Sequence changes in a minibinder against endonuclease III and their predicted effect on binding

The target is endonuclease III from a bacterial candidate phylum; the sequence may cover only one domain of the protein.

Target sequence: MSTKNTIISKEKSELFFQSLKILFPETKAFLNGETHWQFLVAILLSAQMTDIGVNKATESFFKVMKTPQDAIDLGVDKIYEFIKTINFAPKKALYILHSAELLVNEYNGILPKTRKELIKLPGIGMKTAGVFLLNEGFEYAFPVDTHIRRIAQSFGFTESNNVDVIEKDLSEIFPKEQWLELHLRIISYGRKYLSARNIPETIADAWSDLEENVTIYKCL

Starting minibinder sequence: MTKKDVVRRILKALRRKLREFLGGNQELYDKVVSKENFLEFAMAFAMNVLKEYGASMTLEQLAEKGDKEVKEFEYSDELVEYFLQ

Predicted structure:
């Protein structure tokens, strides 16, 4: 089938990494946060929400909330006021408060640095924990969101729809040292070139698109 | 719409027409579009459209002109053989 996976050579995986590096020379976190707590809260808010929308809400919120204790002191009503433009804001405000309470009461106000402990926090699932740990440098992870899944399938890095299998497949294709930068660049590529409305018809088309995009970027 | 968007549109149209010319032979299509000769041809085609018409048209008009140029272009077996070299 035209979308079927092929065995990805080391040459092709390196070509993909270098091509994305050309298209996106700088990698920046899409979300803001000065403290580990602020960054975790930003990721929680980003579920089914744009990074621009999250950053707009957190601009004022993070001036008054730097630690879990600050969230407790604010209370749910004040937290909601800061994040009311965020999808599912009432539920997310409760998650922020309850996670802060758990951290203060049972973790001495310190964020745990393992996925196992992070998922005990209300509103924090395996994906949120993985994104946090990868971006903060606490452990290597390759979290799979909708952009990562779409690109992994389109380029033939995986034949699976299961995010755990996709994560494993990507982890075997790319060296760990590339994971943070690649994760950020794949999301950027998906946003700019490969949306749900713009999926390449075949794996060969995906690779042709990439090569063309790099050539266009260099020539224009 | 940008000039990059116009070029990208032309390149995609050229690949679609190649697929039709090859009669849906997916294996041959994949082989051709992976070749450097094809990319060089396709870029030259698109850049020529910009060169010949870019100063006299809006970007939207140029995109439509590009579509028309691809529609009028015809692949040949000899050209495909060149791409595969």
């Amino acid at each position: 089938m035209s979308t079927k996976n092929t065995i990805i050579s080391k040459e092709k995986s390196e070509l993909f990494f270098q091509s994305l590096k050309i298209l996106f020379p700088e990698t920046k976190a899409f979300l803001n946060g000065e403290t580990h707590w602020q960054f975790l809260v930003a990721i929680l808010l980003s579920a089914q929400m744009t990074d621009i929308g999250v950053n707009k809400a957190t601009e004022s919120f993070f001036k008054v909330m730097k630690t879990p204790q600050d969230a407790i002191d604010l209370g749910v009503d004040k937290i909601y006021e800061f994040i009311k433009t965020i999808n599912f804001a009432p539920k997310k405000a409760l998650y922020i408060l309850h996670s802060a309470e758990l951290l203060v009461n049972e973790y001495n106000g310190i964020l745990p640095k393992t996925r196992k402990e992070l998922i005990k926090l209300p509103g924090i699932g395996m994906k949120t924990a993985g994104v946090f740990l990868l971006n903060e440098g606490f452990e290597y992870a390759f979290p799979v969101d909708t952009h990562i899944r779409r690109i992994a399938q389109s380029f033939g890095f995986t034949e699976s729809n299961n995010v755990d299998v996709i994560e494993k497949d990507l982890s075997e294709i790319f060296p760990k040292e590339q994971w943070l930068e690649l994760h950020l660049r794949i999301i950027s590529y998906g946003r700019k070139y490969l949306s749900a409305r713009n999926i390449p018809e075949t794996i060969a088309d995906a690779w042709s698109d990439l090569e063309e995009n790099v050539t266009i970027y260099k020539c224009l | 719409m940008t000039k990059k968007d116009v070029v990208r549109r032309i390149l995609k149209a050229l690949r679609r027409k190649l697929r039709e010319f090859l009669g849906g032979n997916q294996e041959l299509y994949d082989k051709v579009v992976s070749k450097e000769n094809f990319l060089e041809f396709a870029m030259a085609f698109a850049m020529n459209v910009l060169k010949e018409y870019g100063a006299s048209m809006t970007l939207e008009q140029l995109a439509e002109k590009g579509d028309k140029e691809v529609k009028e272009f015809e692949y040949s077996d000899e050209l495909v053989e060149y791409f595969l070299q």

All structures and all binding outcomes described here are computed predictions, and none has been checked by measurement.

The first round pairs two swaps in the binder, K12R + M43V. Together they are expected to hurt binding badly, and the starting design stays the current lead. K12, on helix 1, sits near the target's N198 and D209 without firm contact, while M43, on helix 3, packs against T215 and I216. The model finds no reliable placement for the variant. Valine's smaller side chain may fill less of the space beside T215 and I216, but the two swaps cannot be separated here.

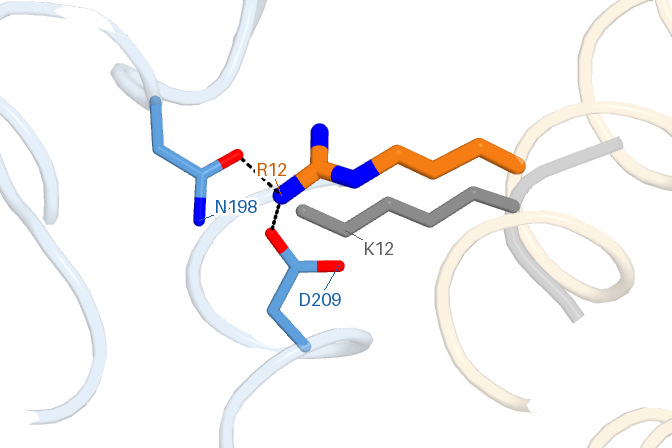
Close-up of K12R near target residues N198 and D209, with the old side chain in gray, the new one in orange and the target's residues in blue. In every panel, a dashed line is a polar contact in that particular model; a bond that most other predictions lack is treated as absent in the text.

The second round joins R8T + V33N. Predicted affinity decreases sharply, so neither swap is kept. Binder R8, on helix 1, lies against the target's Y193 and hydrogen-bonds to N213; V33, on helix 2, bonds to S208 through its backbone. No dependable docked arrangement emerges for the pair. Threonine is shorter than arginine and uncharged, which probably costs the R8 contacts, though the share owed to V33N is unknown.

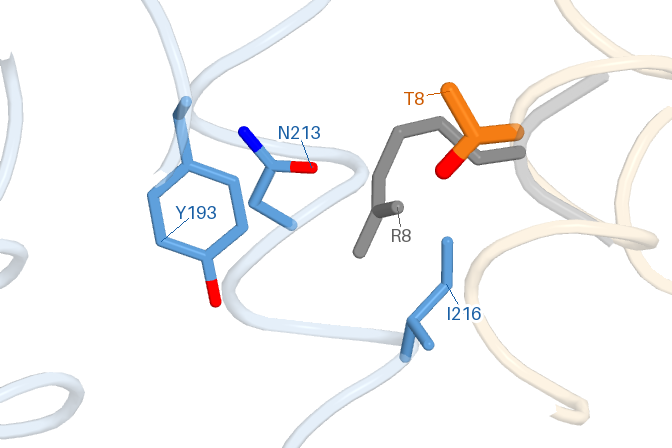
Close-up of R8T, laid onto the earlier design's pose, with target residues Y193, N213 and I216.

Next comes Q61E, on helix 4 of the binder. It is predicted to be tolerated, with essentially no change, and the current lead is retained. Neither the glutamine nor the glutamate makes a lasting contact with the target. The added negative charge therefore seems to fall where the interface does not feel it.

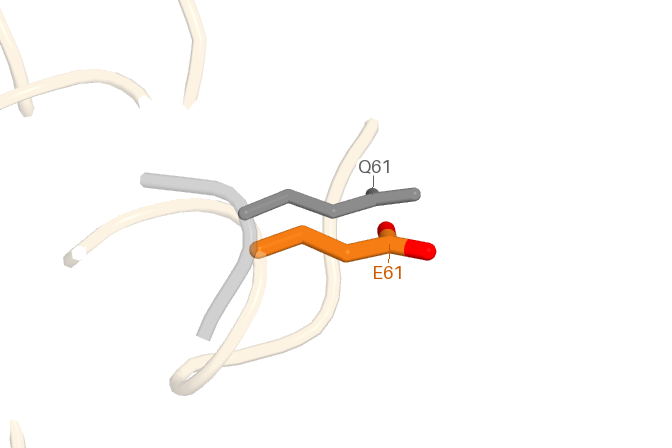
Close-up of Q61E, with no target residue close enough to be drawn.

In the fourth round K51E reverses a charge on helix 3. The variant ranks far lower, and K51 remains. This result is not explained by contacts: the lysine has no stable partner on the target, yet the model cannot place the glutamate variant with any certainty. Lack of contact at a position does not guarantee that it can be changed freely.

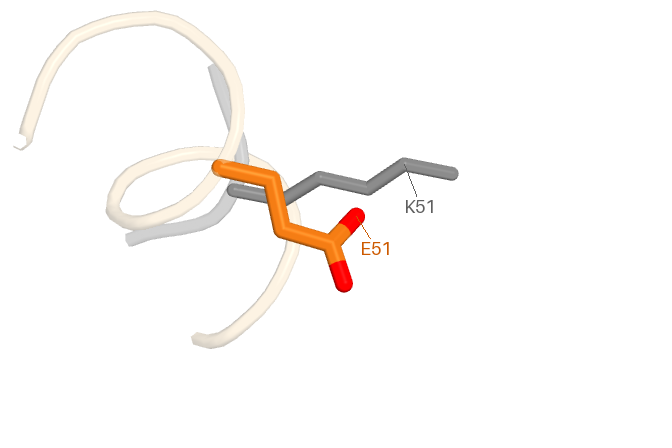
Close-up of K51E, with no target residue close enough to be drawn.

R15H is the swap in round five. It is predicted to be severely damaging, and the current lead keeps its arginine. From helix 1, R15 forms salt bridges with three acidic target residues, D205, D209 and E212, and also packs against S208. The histidine variant has no trustworthy pose. A likely reason is charge: histidine is mostly neutral near physiological pH, so it is a poor replacement among three acids.

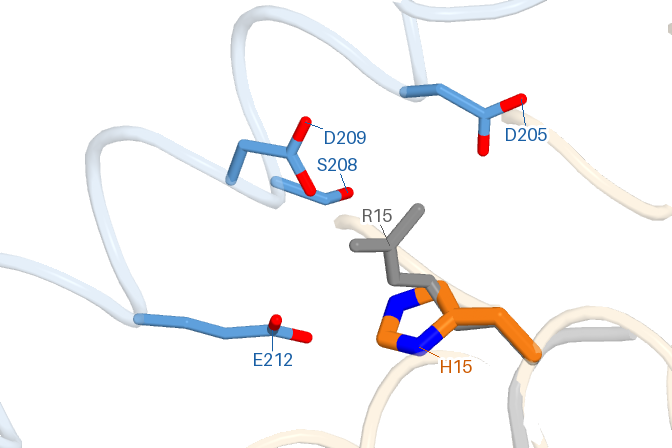
Close-up of R15H, laid onto the earlier design's pose, with target residues D205, S208, D209 and E212.

Round six tests L11H, one helical turn before R15. Binding is expected to suffer heavily, and the swap is dropped. L11 rests against the target's E212, presumably along the carbon part of that side chain. With histidine, the predicted complex is no longer well defined. The simplest inference is that a polar ring replaces an apolar side chain that suited this contact better.

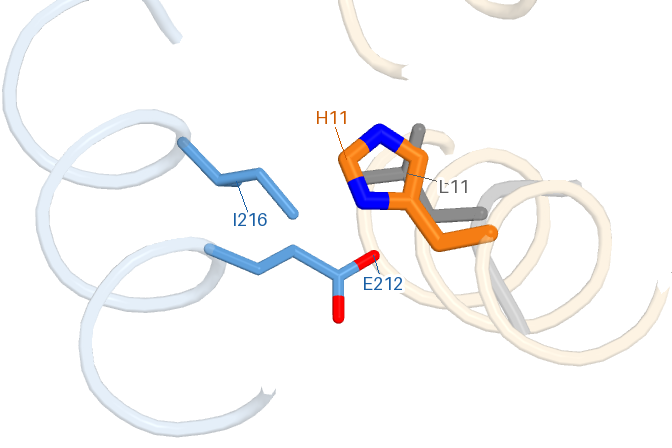
Close-up of L11H with target residues E212 and I216.

Round seven turns to helix 2 with V33F. Predicted affinity decreases by a large margin, leaving V33 in place. The valine's listed contact is a hydrogen bond from its backbone to the target's S208, which a new side chain does not directly remove. The phenylalanine variant nevertheless lacks a reliable pose. Its much larger side chain may be hard to fit this close to the target.

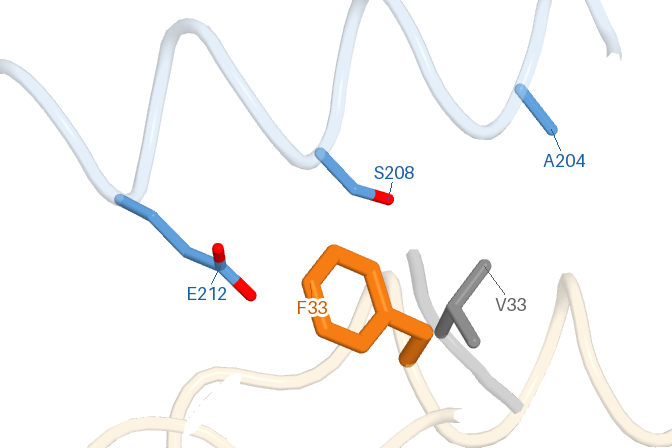
Close-up of V33F with target residues A204, S208 and E212.

The same position is then changed to aspartate, V33D. This too ranks far lower than the current lead, which is unchanged. Again the backbone bond to S208 belongs to the original design, and again the variant's placement is uncertain. Aspartate is close to valine in size but charged, so polarity is the more likely problem here, whereas bulk is the likelier one for phenylalanine.

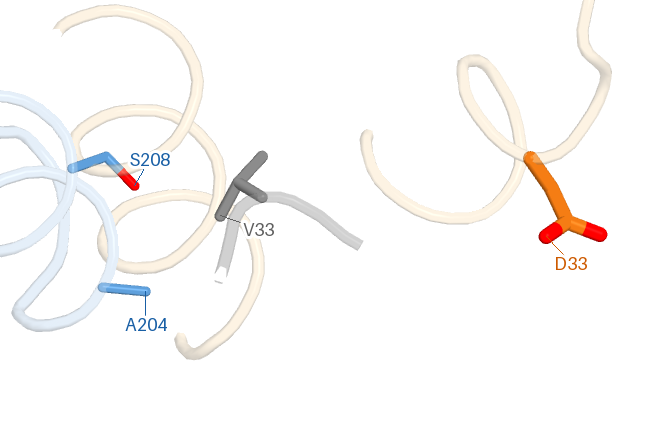
Close-up of V33D, laid onto the earlier design's pose, with target residues A204 and S208.

R8T returns in round nine, this time alone. It is predicted to be strongly damaging by itself, and R8 is kept. This separates it from the earlier pair: losing the arginine is enough to undo the predicted complex. R8 both packs against the target's Y193 and hydrogen-bonds to N213, and the small threonine probably cannot replace the two contacts together.

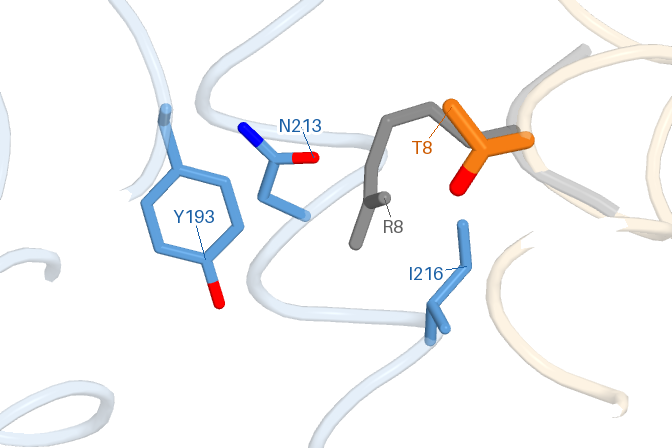
Close-up of R8T with target residues Y193, N213 and I216.

Round ten combines L39R + M43L on helix 3. The pair is expected to hurt binding greatly, and both original residues stay. L39 packs against the target's E211 and E212, and M43 against T215 and I216. An arginine beside two glutamates looks attractive on charge alone, yet the variant has no settled pose. Perhaps the apolar packing of L39 matters more, but M43L changes at the same time and may share the blame.

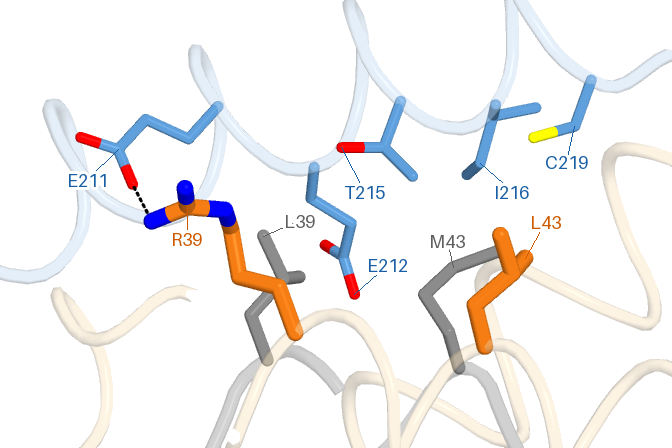
Close-up of L39R + M43L with target residues E211, E212, T215, I216 and C219.

Y29K, on helix 2, is the next swap. The prediction is a steep loss of affinity, and the tyrosine remains. Y29 packs against the target's D205 and hydrogen-bonds to it. Lysine would bring a positive charge towards that acid, but the modelled complex becomes unreliable. Charge attraction apparently does not make up for the lost aromatic ring.

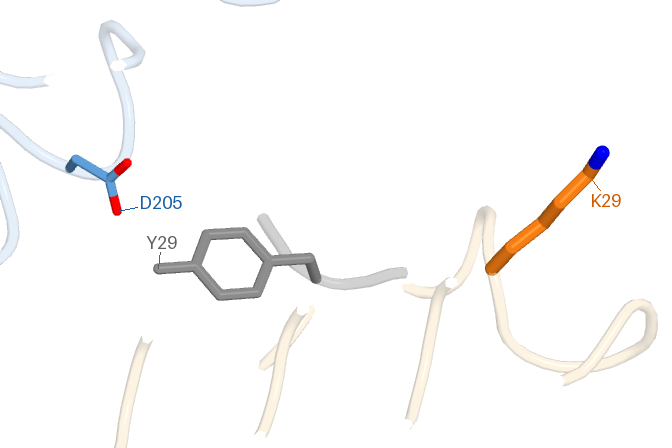
Close-up of Y29K, laid onto the earlier design's pose, with target residue D205.

Round twelve places an aromatic residue near the start of helix 1 with K3Y. It ranks far lower, and K3 is retained. The lysine only comes near the target's L220, so little visible contact is at stake, and the variant's own pose is too uncertain to show what the tyrosine does. The contacts do not account for the size of this loss.

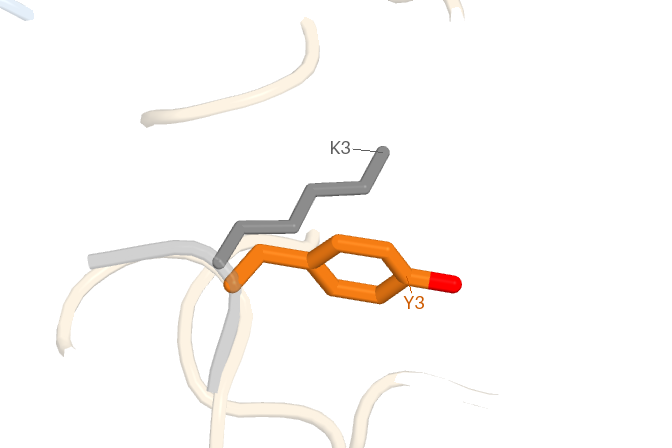
Close-up of K3Y, with no target residue close enough to be drawn.

L39N revisits helix 3 with a single swap. It is predicted to be highly damaging, so L39 stays. The leucine's packing against the target's E211 and E212 is again what is put at risk, and again no dependable pose follows. Asparagine is smaller and polar, which fits the inference that this position needs an apolar side chain. M43 is untouched here, so a change at L39 alone can be costly.

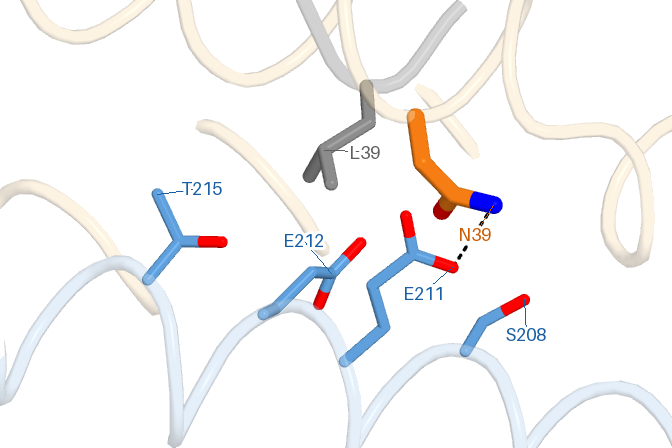
Close-up of L39N with target residues S208, E211, E212 and T215.

Y29I gives helix 2 an apolar side chain in place of the tyrosine. Binding is expected to weaken severely, and the current lead does not change. Isoleucine cannot form the side-chain hydrogen bond that Y29 makes to the target's D205, and it has no aromatic ring to pack there. With lysine and isoleucine both failing in the model, the tyrosine's mix of ring and polar group seems to be what suits D205.

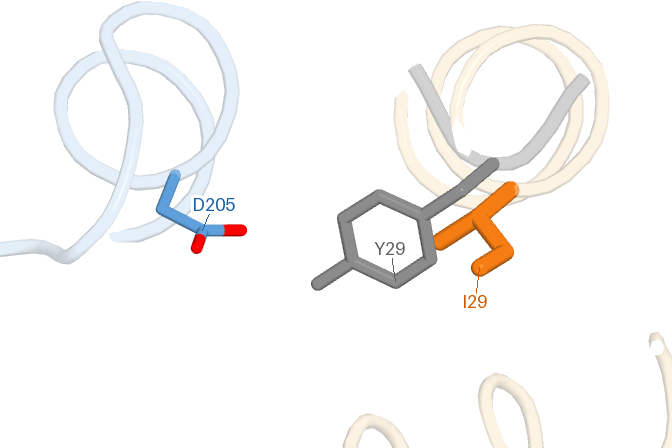
Close-up of Y29I with target residue D205.

In round fifteen A42K adds a long, charged side chain to helix 3. It is predicted to be advantageous, a plain gain, and becomes the current lead. A42 has no lasting contact, whereas K42 forms a salt bridge with the target's E212. Some contacts disappear elsewhere: R19's salt bridge with E201, V33's backbone bond to S208 and M43's packing against I216. The new pairing of opposite charges probably outweighs them.

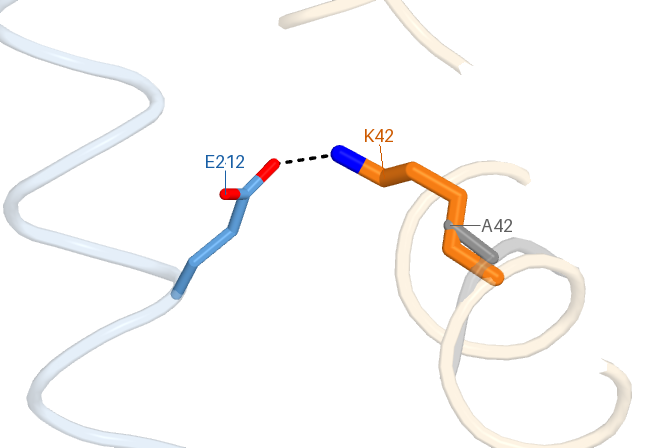
Close-up of A42K with target residue E212.

Working from the A42K design, the next round joins L11V + M43K. The pair ranks far lower, and both swaps are discarded. V11 still touches the target's E212 but loses I216; K43 gives up T215 and packs against C219. There are polar gains, with R15 and K42 hydrogen-bonding to S208 and R19 regaining its salt bridge with E201. These do not rescue the prediction, perhaps because apolar contact is lost, though the two swaps cannot be judged apart.

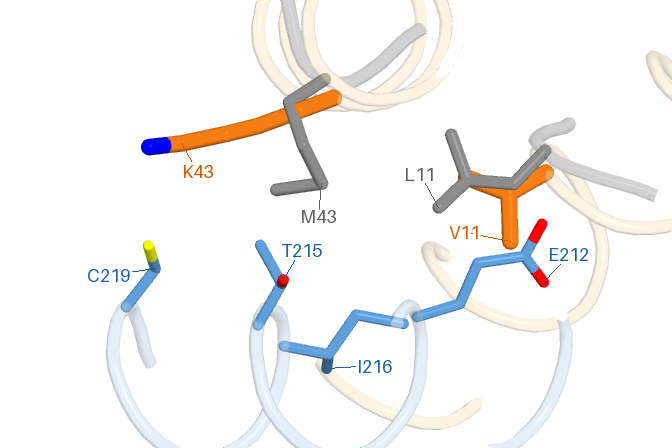
Close-up of L11V + M43K with target residues E212, T215, I216 and C219.

K4Q + D30A follows, on helices 1 and 2. Predicted affinity increases, again plainly, and both swaps join A42K in the current lead. Q4 keeps the packing of K4 against the target's I216 and L220, so the lysine's charge seems unnecessary there. A30 has less contact with A204 than D30 had. An aspartate may gain little beside an apolar alanine, but the benefit cannot be assigned to either swap.

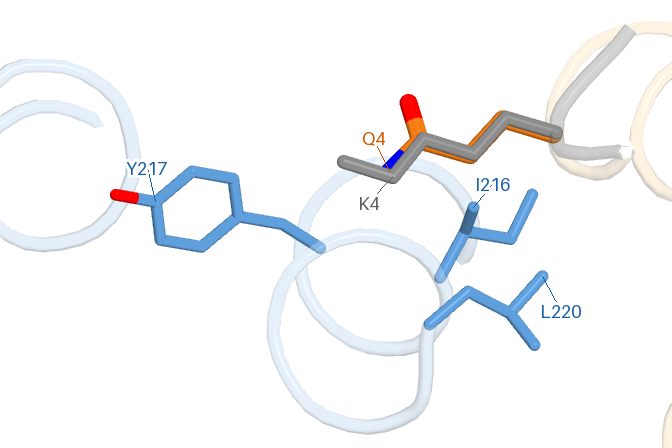
Close-up of K4Q with target residues I216, Y217 and L220.

M47E then puts an acid on helix 3. It is expected to hurt binding badly, and M47 is kept. The methionine packs against the target's L220; the glutamate finds no stable contact, the whole binder shifts in the model, and R15 loses its packing against S208. A charged side chain is a poor match for apolar L220, which may be what starts the shift.

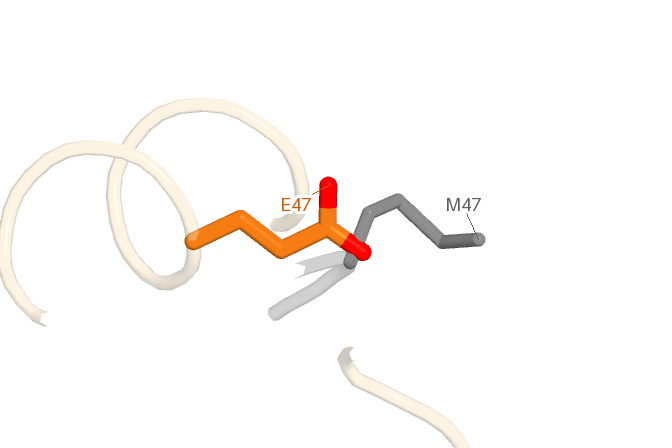
Close-up of M47E, with the old binder laid onto the new pose and no target residue close enough to be drawn.

The best design overall is therefore the start plus A42K, K4Q and D30A. It ranks far higher than the starting design, and its interface is modelled with confidence.

Final minibinder sequence: MTKQDVVRRILKALRRKLREFLGGNQELYAKVVSKENFLEFKMAFAMNVLKEYGASMTLEQLAEKGDKEVKEFEYSDELVEYFLQ

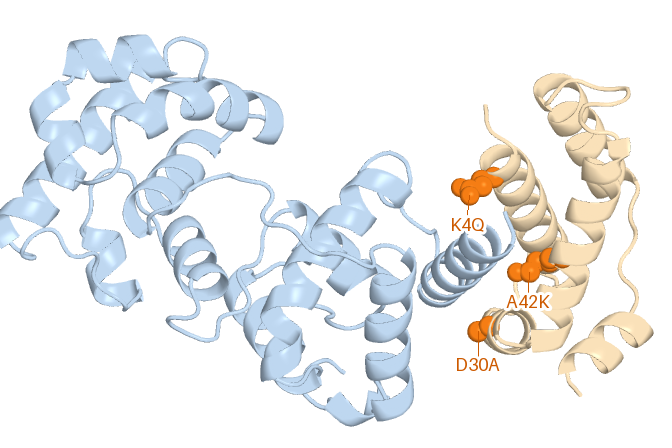
The whole final complex, with the target in pale blue, the binder in pale orange and the side chains that differ from the start as orange spheres.

The predictions favor a binder that answers this target's acidic helix with positive charge and its apolar end with apolar side chains. R15 is central, facing D205, D209 and E212, and histidine does not replace it. K42 adds a useful salt bridge with E212. R8 should keep a side chain able to reach both Y193 and N213, which threonine does not. At position 29, tyrosine suits D205 better than either lysine or isoleucine.

Positions 11 and 39 favor leucine against the glutamates at 211 and 212; histidine at 11 and asparagine at 39 are both predicted to be costly. M47 should stay apolar beside L220, where glutamate fails. M43 is best left alone, although valine, leucine and lysine were each tried there only alongside another swap. V33 is best kept small and apolar, since asparagine, aspartate and phenylalanine all accompany large losses; its backbone bond to S208 seems dispensable, being absent from the best design. Position 4 accepts an uncharged glutamine.

What to avoid is polar or acidic replacement of the apolar contacts, and loss of the arginines at 8 and 15. Distance from the target is no assurance of safety either: Q61E is tolerated, but K51E is not, for reasons the contacts leave open.